Design review of a minibinder against LptE, the LPS-assembly lipoprotein from Marinobacter

Target, LptE (possibly one domain of it): MPKTSRTPNRLAAFMAAFLPLALTGCGFQLRGAPPVSAALQPLGVECDASVPFDLCDTLRTQLEEGGIEVVDSEQAAYQLTLDNFSETRRASAIQLDASAAEYDLRQSVDVNVTSDDGVPVLIDAEVRSSEIYSYDETNVLAKRREEEELRNNLYQRLAQQSIFRLAPLTEERLKVIREDFKAKQQSEGAEQQ

Starting minibinder: GYYDYYYYYDYDNYEYSAKILIEDGQKERFKQFMEWFKKNDEDAYYYLKDKYPDLEYFLSLDQ

Predicted complex (target, then binder):
């Protein structure tokens, strides 16, 4: 009768295989960035000419800080596009001596997401940010710096809102969106024929 | 002006996303959002918590 009493000791091999995973997993916590669906990765980010560069850069930065792989459009599974940026500034109060006024600065932008095979996942989702601030025409340089800081803060909030607009786009939700789009295309193709 | 109604819809997109996550049963993902808001935007956290008063019960069901 053959004797088959020895099994290979694979415990050391298993421990060695798990050790690199533990080391690479250390420190991967999000650093306060908004949570983004992993299903949208790798993600391309482009902004049309209406969108301030600093807003676009802020969005890319927040996405990367949230653990999203941001790539060039050629490598993207999904393409995020910002377009239709708008900024309006409305006076809301003027002092009697005309030395100061309050302004309401409002910004908006549209968020769009399309898959690499052309499925429109998100179309014209508007996000908004606004703030009231005072303006003193007697100290123009100080007010220019305050407005620049305000705009940067509003860009941070617009980017944050854009990212949260993506939050429900889980793998399950994306499957439904893809199936609905394909059914619509098949229906439209049949009508044209 | 048009904005005399003072509706800064800063939270509209947060509410939209929270509603969908809750309806889809995405409990762990919504918990990640609420933890992020509590740490980084407390006003949004309390706004959403007041909007969904059963939230604490919803999050506790999957021990």
């Amino acid at each position: 009768m053959p004797k088959t009493s020895r099994t290979p000791n694979r415990l050391a091999a298993f421990m060695a295989a798990f050790l690199p995973l533990a080391l690479t997993g250390c420190g991967f916590q999000l650093r306060g960035a908004p949570p983004v669906s992993a299903a949208l990765q790798p993600l391309g980010v482009e902004c049309d000419a209406s969108v301030p560069f600093d807003l676009c850069d802020t969005l890319r930065t927040q996405l990367e800080e949230g653990g999203i792989e941001v790539v060039d459009s050629e490598q993207a599974a999904y393409q995020l596009t910002l377009d239709n940026f708008s900024e309006t500034r409305r006076a809301s109060a003027i002092q009697l001596d005309a030395s100061a006024a309050e302004y309401d600065l409002r910004q908006s932008v549209d968020v769009n997401v399309t898959s690499d095979d052309g499925v429109p996942v998100l179309i014209d989702a508007e996000v908004r940010s606004s703030e009231i601030y005072s303006y003193d025409e007697t100290n123009v340089l100080a007010k220019r710096r305050e407005e620049e800081e305000l705009r940067n803060n509003l860009y941070q909030r617009l980017a944050q809102q854009s990212i949260f607009r993506l939050a429900p786009l889980t793998e399950e939700r994306l499957k439904v969106i893809r199936e609905d789009f394909k059914a619509k295309q098949q229906s439209e193709g049949a009508e044209q024929q | 002006g048009y904005y005399d109604y003072y509706y800064y819809y800063d939270y509209d997109n947060y509410e939209y996303s929270a509603k969908i996550l809750i309806e889809d049963g995405q409990k762990e993902r919504f918990k990640q959002f609420m933890e992020w808001f509590k740490k980084n935007d407390e006003d949004a956290y309390y706004y959403l918590k007041d909007k969904y008063p059963d939230l604490e019960y919803f999050l506790s069901l999957d021990q």

Every structure discussed here is a computed model, and each effect comes from comparing a structure prediction model's scores for the interface, so nothing has been measured.

The first step is F33→N, on helix 2 of the binder, with the starting design as the reference. Per the run, this mutation appears to compromise binding. In the reference, F33 lies against P35, F164 and A167 of the target. N33 keeps only the contact with target F164, although binder I20 picks up a contact with target R173. The likely reason is that a small polar side chain is a poor replacement for an aromatic ring on a largely nonpolar patch. The reference is unchanged.

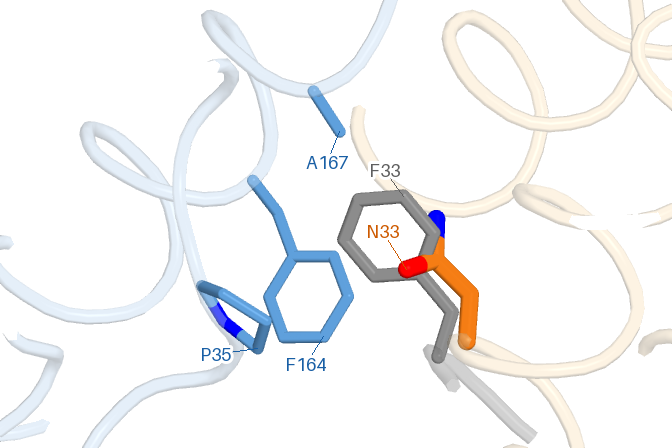
Close-up of F33→N, with the old side chain in gray, the new one in orange and target residues P35, F164 and A167 in blue. Throughout, dashed lines are the polar contacts of just the one model drawn; the text goes by what most predictions agree on, which may be fewer bonds.

The next step is Y16→A, on helix 1. The Y16→A variant is predicted to bind the target worse. Y16 rests against target R165 in the reference, and A16 is left with only a marginal contact there. Alanine is probably too small to replace the broad surface that tyrosine offers the arginine side chain. Y16 stays in the reference.

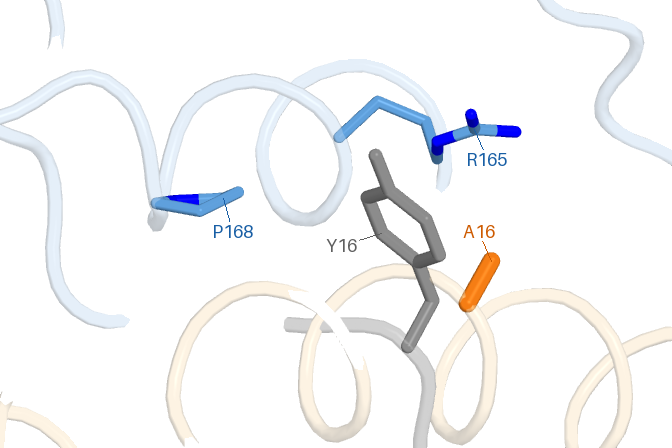
Close-up of Y16→A, with target residues R165 and P168.

Next comes D10→E, also on helix 1. The D10→E variant shows improved predicted binding to the target, and it becomes the new reference. D10 forms a salt bridge with target R157, while its backbone hydrogen-bonds to target Q161. E10 keeps the salt bridge, adds a hydrogen bond to target S129 and lies against Q161. Elsewhere, binder Y14 gains a hydrogen bond to Q161. Glutamate carries the same charge on a longer side chain, which may let it serve R157 and S129 together.

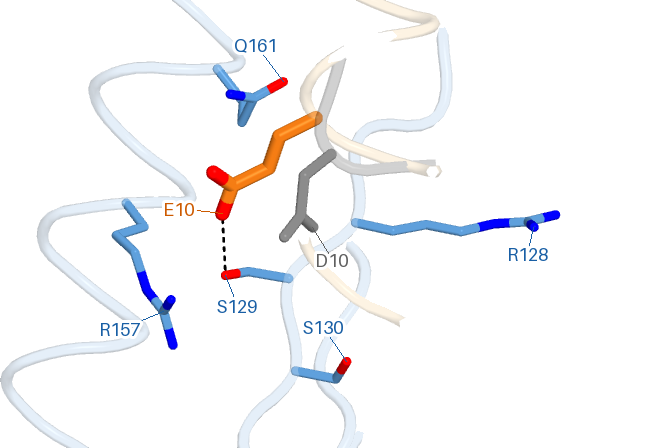
Close-up of D10→E, with target residues R128, S129, S130, R157 and Q161.

With E10 in place, the following step is N13→L, one helical turn further along helix 1. Per the run, this mutation appears to compromise binding severely. In the reference, N13 hydrogen-bonds to target Q161, both side chain and backbone, and to the side chain of target R165. For L13 the model gives no placement reliable enough to read contacts from. Leucine cannot form side-chain hydrogen bonds, so it probably leaves these polar partners unsatisfied. N13 is retained.

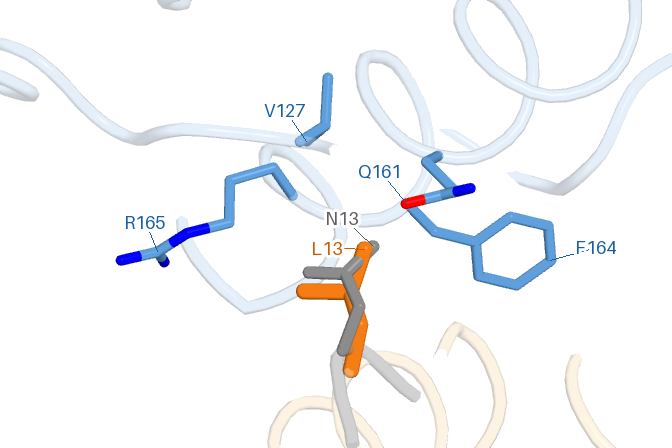
Close-up of N13→L, with target residues V127, Q161, F164 and R165.

The step after that is D24→Q, toward the end of helix 1. The D24→Q variant is predicted to bind the target far worse. D24 makes a salt bridge with target R173; Q24 has only faint contact with P168, T170 and R173. Binder R29 gains a contact with target S37, but N13, L21 and W36 each lose one of theirs. Glutamine is similar in character but uncharged, so the missing negative charge opposite R173 is the simplest explanation. The reference keeps D24.

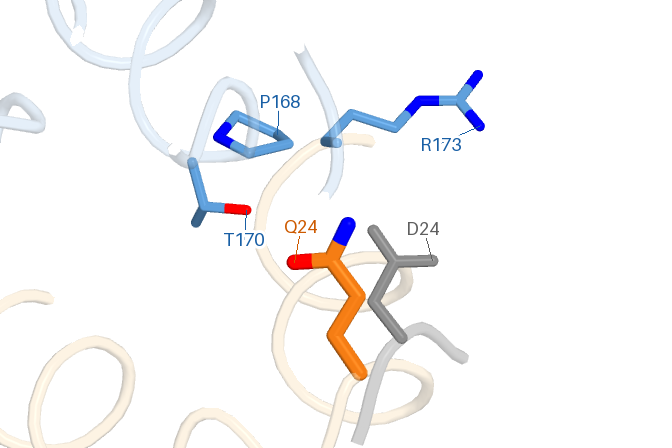
Close-up of D24→Q, with target residues P168, T170 and R173.

Y14→W, in the middle of helix 1, is tried next. The Y14→W variant shows reduced predicted binding to the target. Y14 hydrogen-bonds to target Q161 and also contacts Q161 and F164 through its surface. W14 still touches Q161 but loses F164. Binder Y9 gains contacts with target R106, S129 and S130, while E10 loses its hydrogen bond to S129 and its contact with Q161, and Q26 lets go of T170. The larger, more rigid ring system may simply fit less well beside F164. The reference does not change.

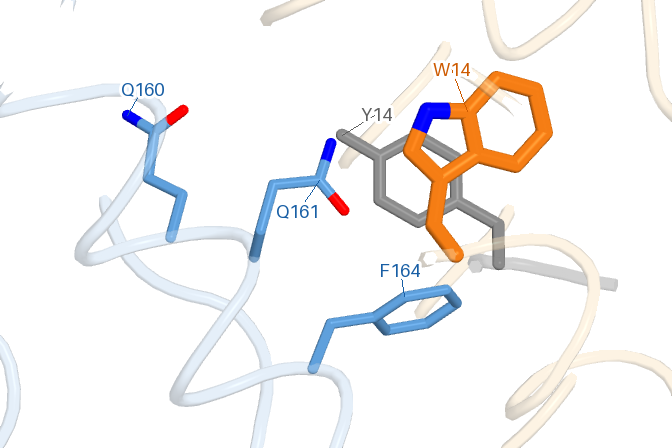
Close-up of Y14→W, with target residues Q160, Q161 and F164.

Position 24 comes up again with D24→S. Per the run, this mutation appears to compromise binding severely. The reference has the salt bridge between D24 and target R173, and S24 makes no lasting contact with the target at all. R29 again reaches target S37, but E10 and Y14 lose their hydrogen bonds to S129 and Q161, and Q26 loses T170. Serine is short and uncharged, so, as with glutamine, the loss of charge opposite R173 is the likely cause. D24 stays.

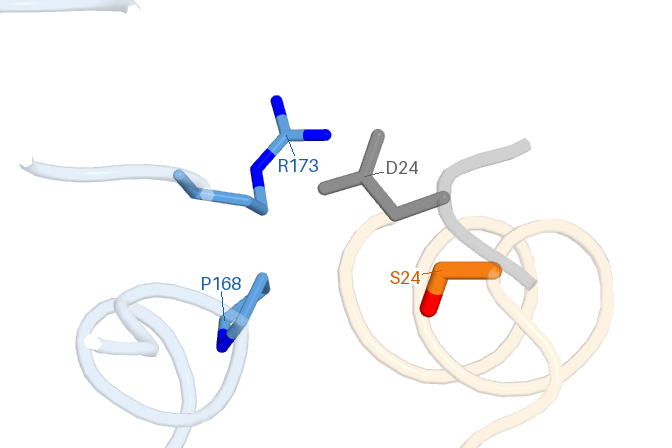
Close-up of D24→S, with target residues P168 and R173.

S17→R, on the same helix, follows. The S17→R variant is predicted to bind the target far worse. S17 hydrogen-bonds to the backbone of target F164 and sits against target P168. With R17, the model cannot place the binder dependably, so there are no new contacts to interpret. A long, charged side chain probably does not fit where a small serine sits close to the target. The reference keeps S17.

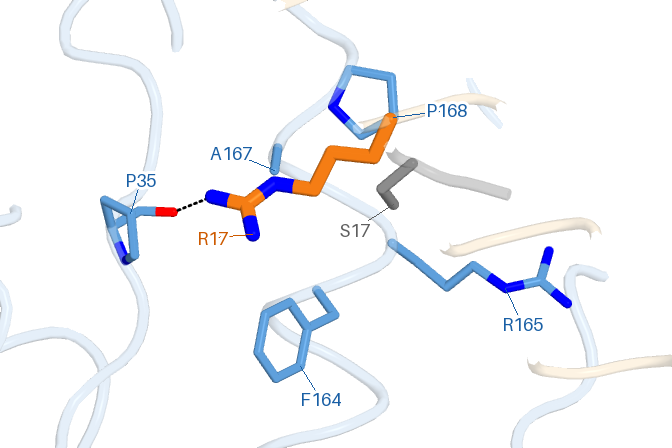
Close-up of S17→R, with target residues P35, F164, R165, A167 and P168.

The next step returns to helix 2 with F33→V. The F33→V variant shows reduced predicted binding to the target. In the current reference, F33 contacts target F164 and A167. V33 touches P35 and F164 but loses A167, and binder Y14 loses its hydrogen bond to Q161. Valine is nonpolar, so polarity cannot be the issue here; its smaller size, and the lack of an aromatic ring, probably are. F33 is kept.

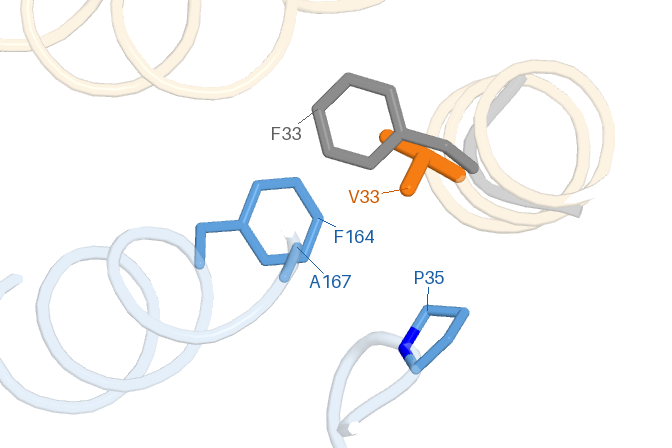
Close-up of F33→V, with target residues P35, F164 and A167.

W36→F, further along helix 2, is next. Per the run, this mutation appears to compromise binding. W36 lies against target G32, A33 and F164, and its side chain hydrogen-bonds to the backbone of A33. F36 contacts A33, P34, Q160 and F164 in a shifted pose, without that hydrogen bond. R29 and Q32 gain contacts with target S37 and P35, while N13 and Y14 lose hydrogen bonds to Q161. Phenylalanine keeps an aromatic surface but has no side-chain group able to hydrogen-bond, which may account for the loss. W36 remains.

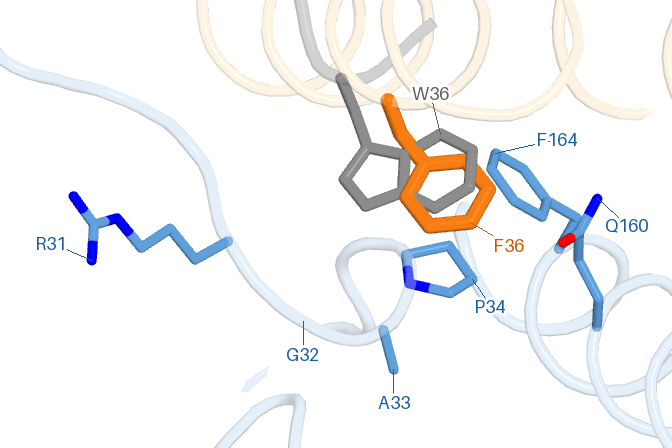
Close-up of W36→F, with target residues R31, G32, A33, P34, Q160 and F164.

The review then goes back to position 10 with E10→V. The E10→V variant is predicted to bind the target worse. E10 holds the salt bridge with target R157, the hydrogen bond to S129 and the contact with Q161; V10 retains only a trace of the last. R29 gains a contact with target S37. Valine has neither charge nor hydrogen-bonding ability in its side chain, so it probably cannot answer R157. The reference keeps E10.

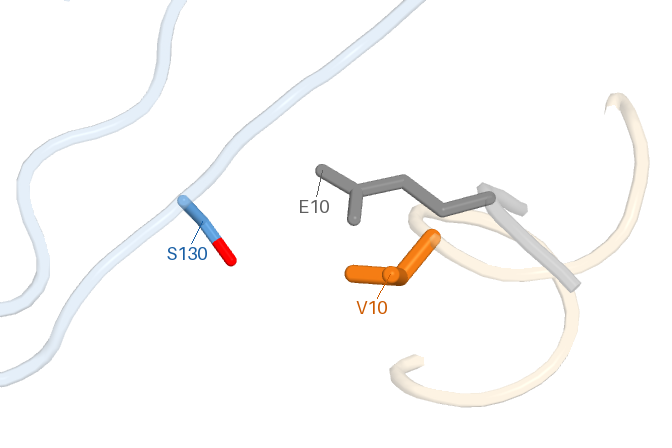
Close-up of E10→V, with the old binder laid onto the new pose and target residue S130 shown.

Position 14 is tested again with Y14→M. The Y14→M variant shows greatly improved predicted binding to the target, and it becomes the new reference. M14 gives up tyrosine's hydrogen bond to target Q161 but still contacts both Q161 and F164. The pose shifts: binder Y5 and Y9 now reach target R106, and Y9 also meets S130, while E10 loses its S129 hydrogen bond and Q161 contact, and N13 loses a hydrogen bond to the Q161 backbone. Methionine's flexible, nonpolar side chain may suit F164 well, though the contacts alone do not explain so large a gain.

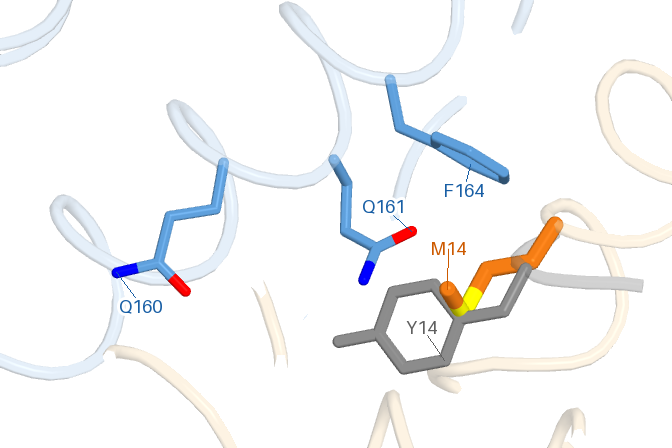
Close-up of Y14→M, with target residues Q160, Q161 and F164.

On this new reference, the next step is N13→T. Per the run, this mutation appears to be neutral. N13 hydrogen-bonds to the backbone of target E126, whereas T13 has only slight contact with E126, V127, R128 and R165. Elsewhere, L21 and Q26 gain contacts with target P168, and R29 gains one with S37. Threonine is still small and polar, which may be enough at this position, and the gains elsewhere may also help. With no clear advantage, the reference keeps N13.

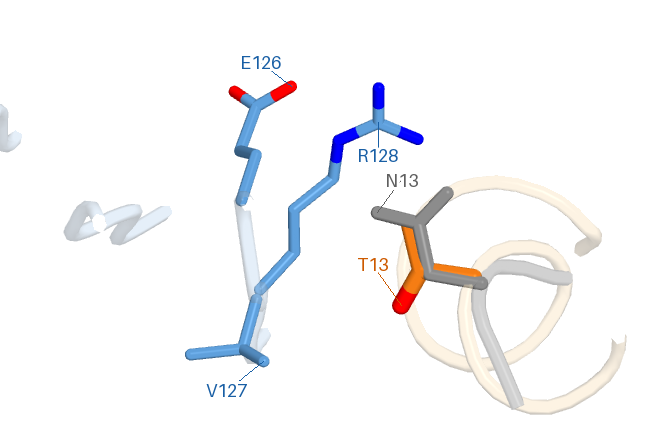
Close-up of N13→T, with target residues E126, V127 and R128.

Y16→L is the following step. The Y16→L variant is predicted to bind the target far worse. Y16 sits against target R165, and L16 hardly meets it. The pose shifts: Q26 and R29 gain contacts with target T170 and S37, while S17 and L21 lose F164 and F33 loses P34. Leucine has bulk but no aromatic ring, so the ring itself probably matters beside R165. The contacts do not show why leucine fares worse than alanine did, and the two were tried on different references. Y16 stays.

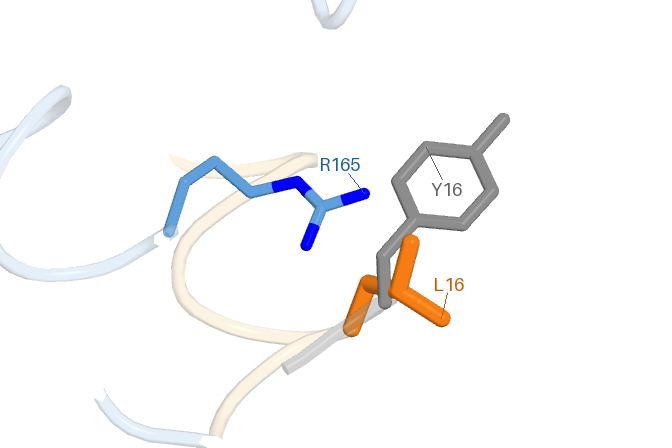
Close-up of Y16→L, with target residue R165.

Y9→E, near the start of helix 1, comes next. The Y9→E variant shows greatly reduced predicted binding to the target. Y9 lies against target R106, R128 and S130, and its backbone hydrogen-bonds to R128. E9 has only a weak contact with R128. N13 gains contacts with target Q161 and R165 but loses the E126 backbone, while Y5 loses R106 and M14 loses Q161. A negative charge near two arginines might sound favorable, yet it apparently does not replace the tyrosine's broad aromatic surface. The reference stands.

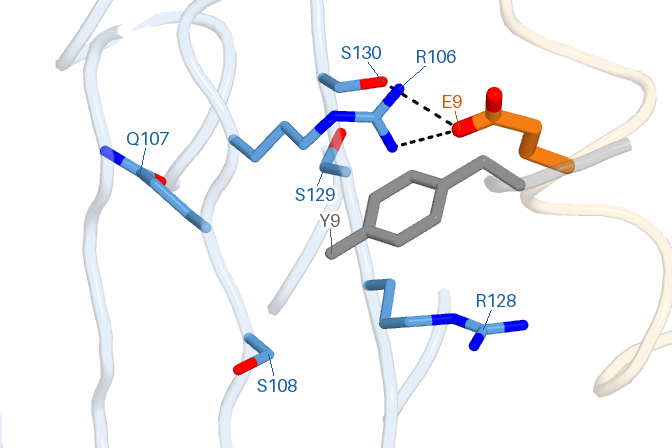
Close-up of Y9→E, with target residues R106, Q107, S108, R128, S129 and S130.

That was the last step, and the overall best is the starting design with D10→E and Y14→M, predicted to bind far better than the start.

Final minibinder: GYYDYYYYYEYDNMEYSAKILIEDGQKERFKQFMEWFKKNDEDAYYYLKDKYPDLEYFLSLDQ

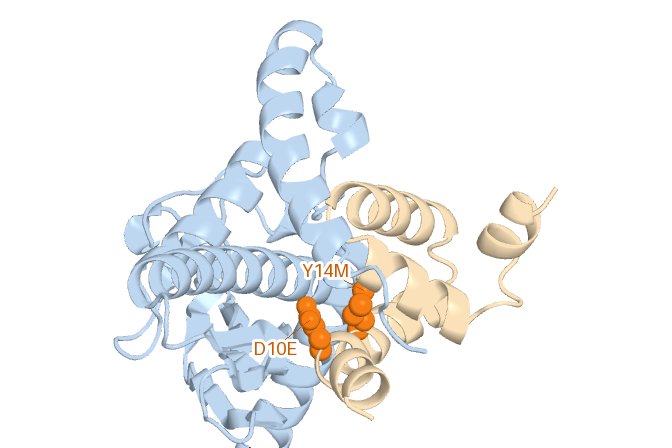
The whole final complex, with the target in pale blue, the binder in pale orange and the side chains that differ from the start as orange spheres.

What the predictions favor on this target is a binder that matches its arginines and covers its nonpolar patch. Two positions call for negative charge: 24, opposite target R173, where neither glutamine nor serine substitutes for aspartate, and 10, opposite R157, where glutamate is preferred to aspartate and valine does poorly. Tyrosine is favored at 16, beside R165, and at 9, near R106 and R128; alanine and leucine fail at the first, glutamate at the second. Around F164, position 33 wants phenylalanine rather than asparagine or valine, and position 36 wants tryptophan, whose hydrogen bond to the target backbone phenylalanine cannot make. Position 14 favors methionine over tyrosine, and tyrosine over tryptophan, so more aromatic bulk is not always better. Position 13 accepts asparagine or threonine but not leucine, which suggests a small polar side chain. Position 17 is best left as serine, since arginine, the only alternative tried, is predicted to be very costly. The things to avoid are removing charge opposite the arginines, trimming the aromatic residues at 16, 33 and 36, and placing a long charged side chain at 17.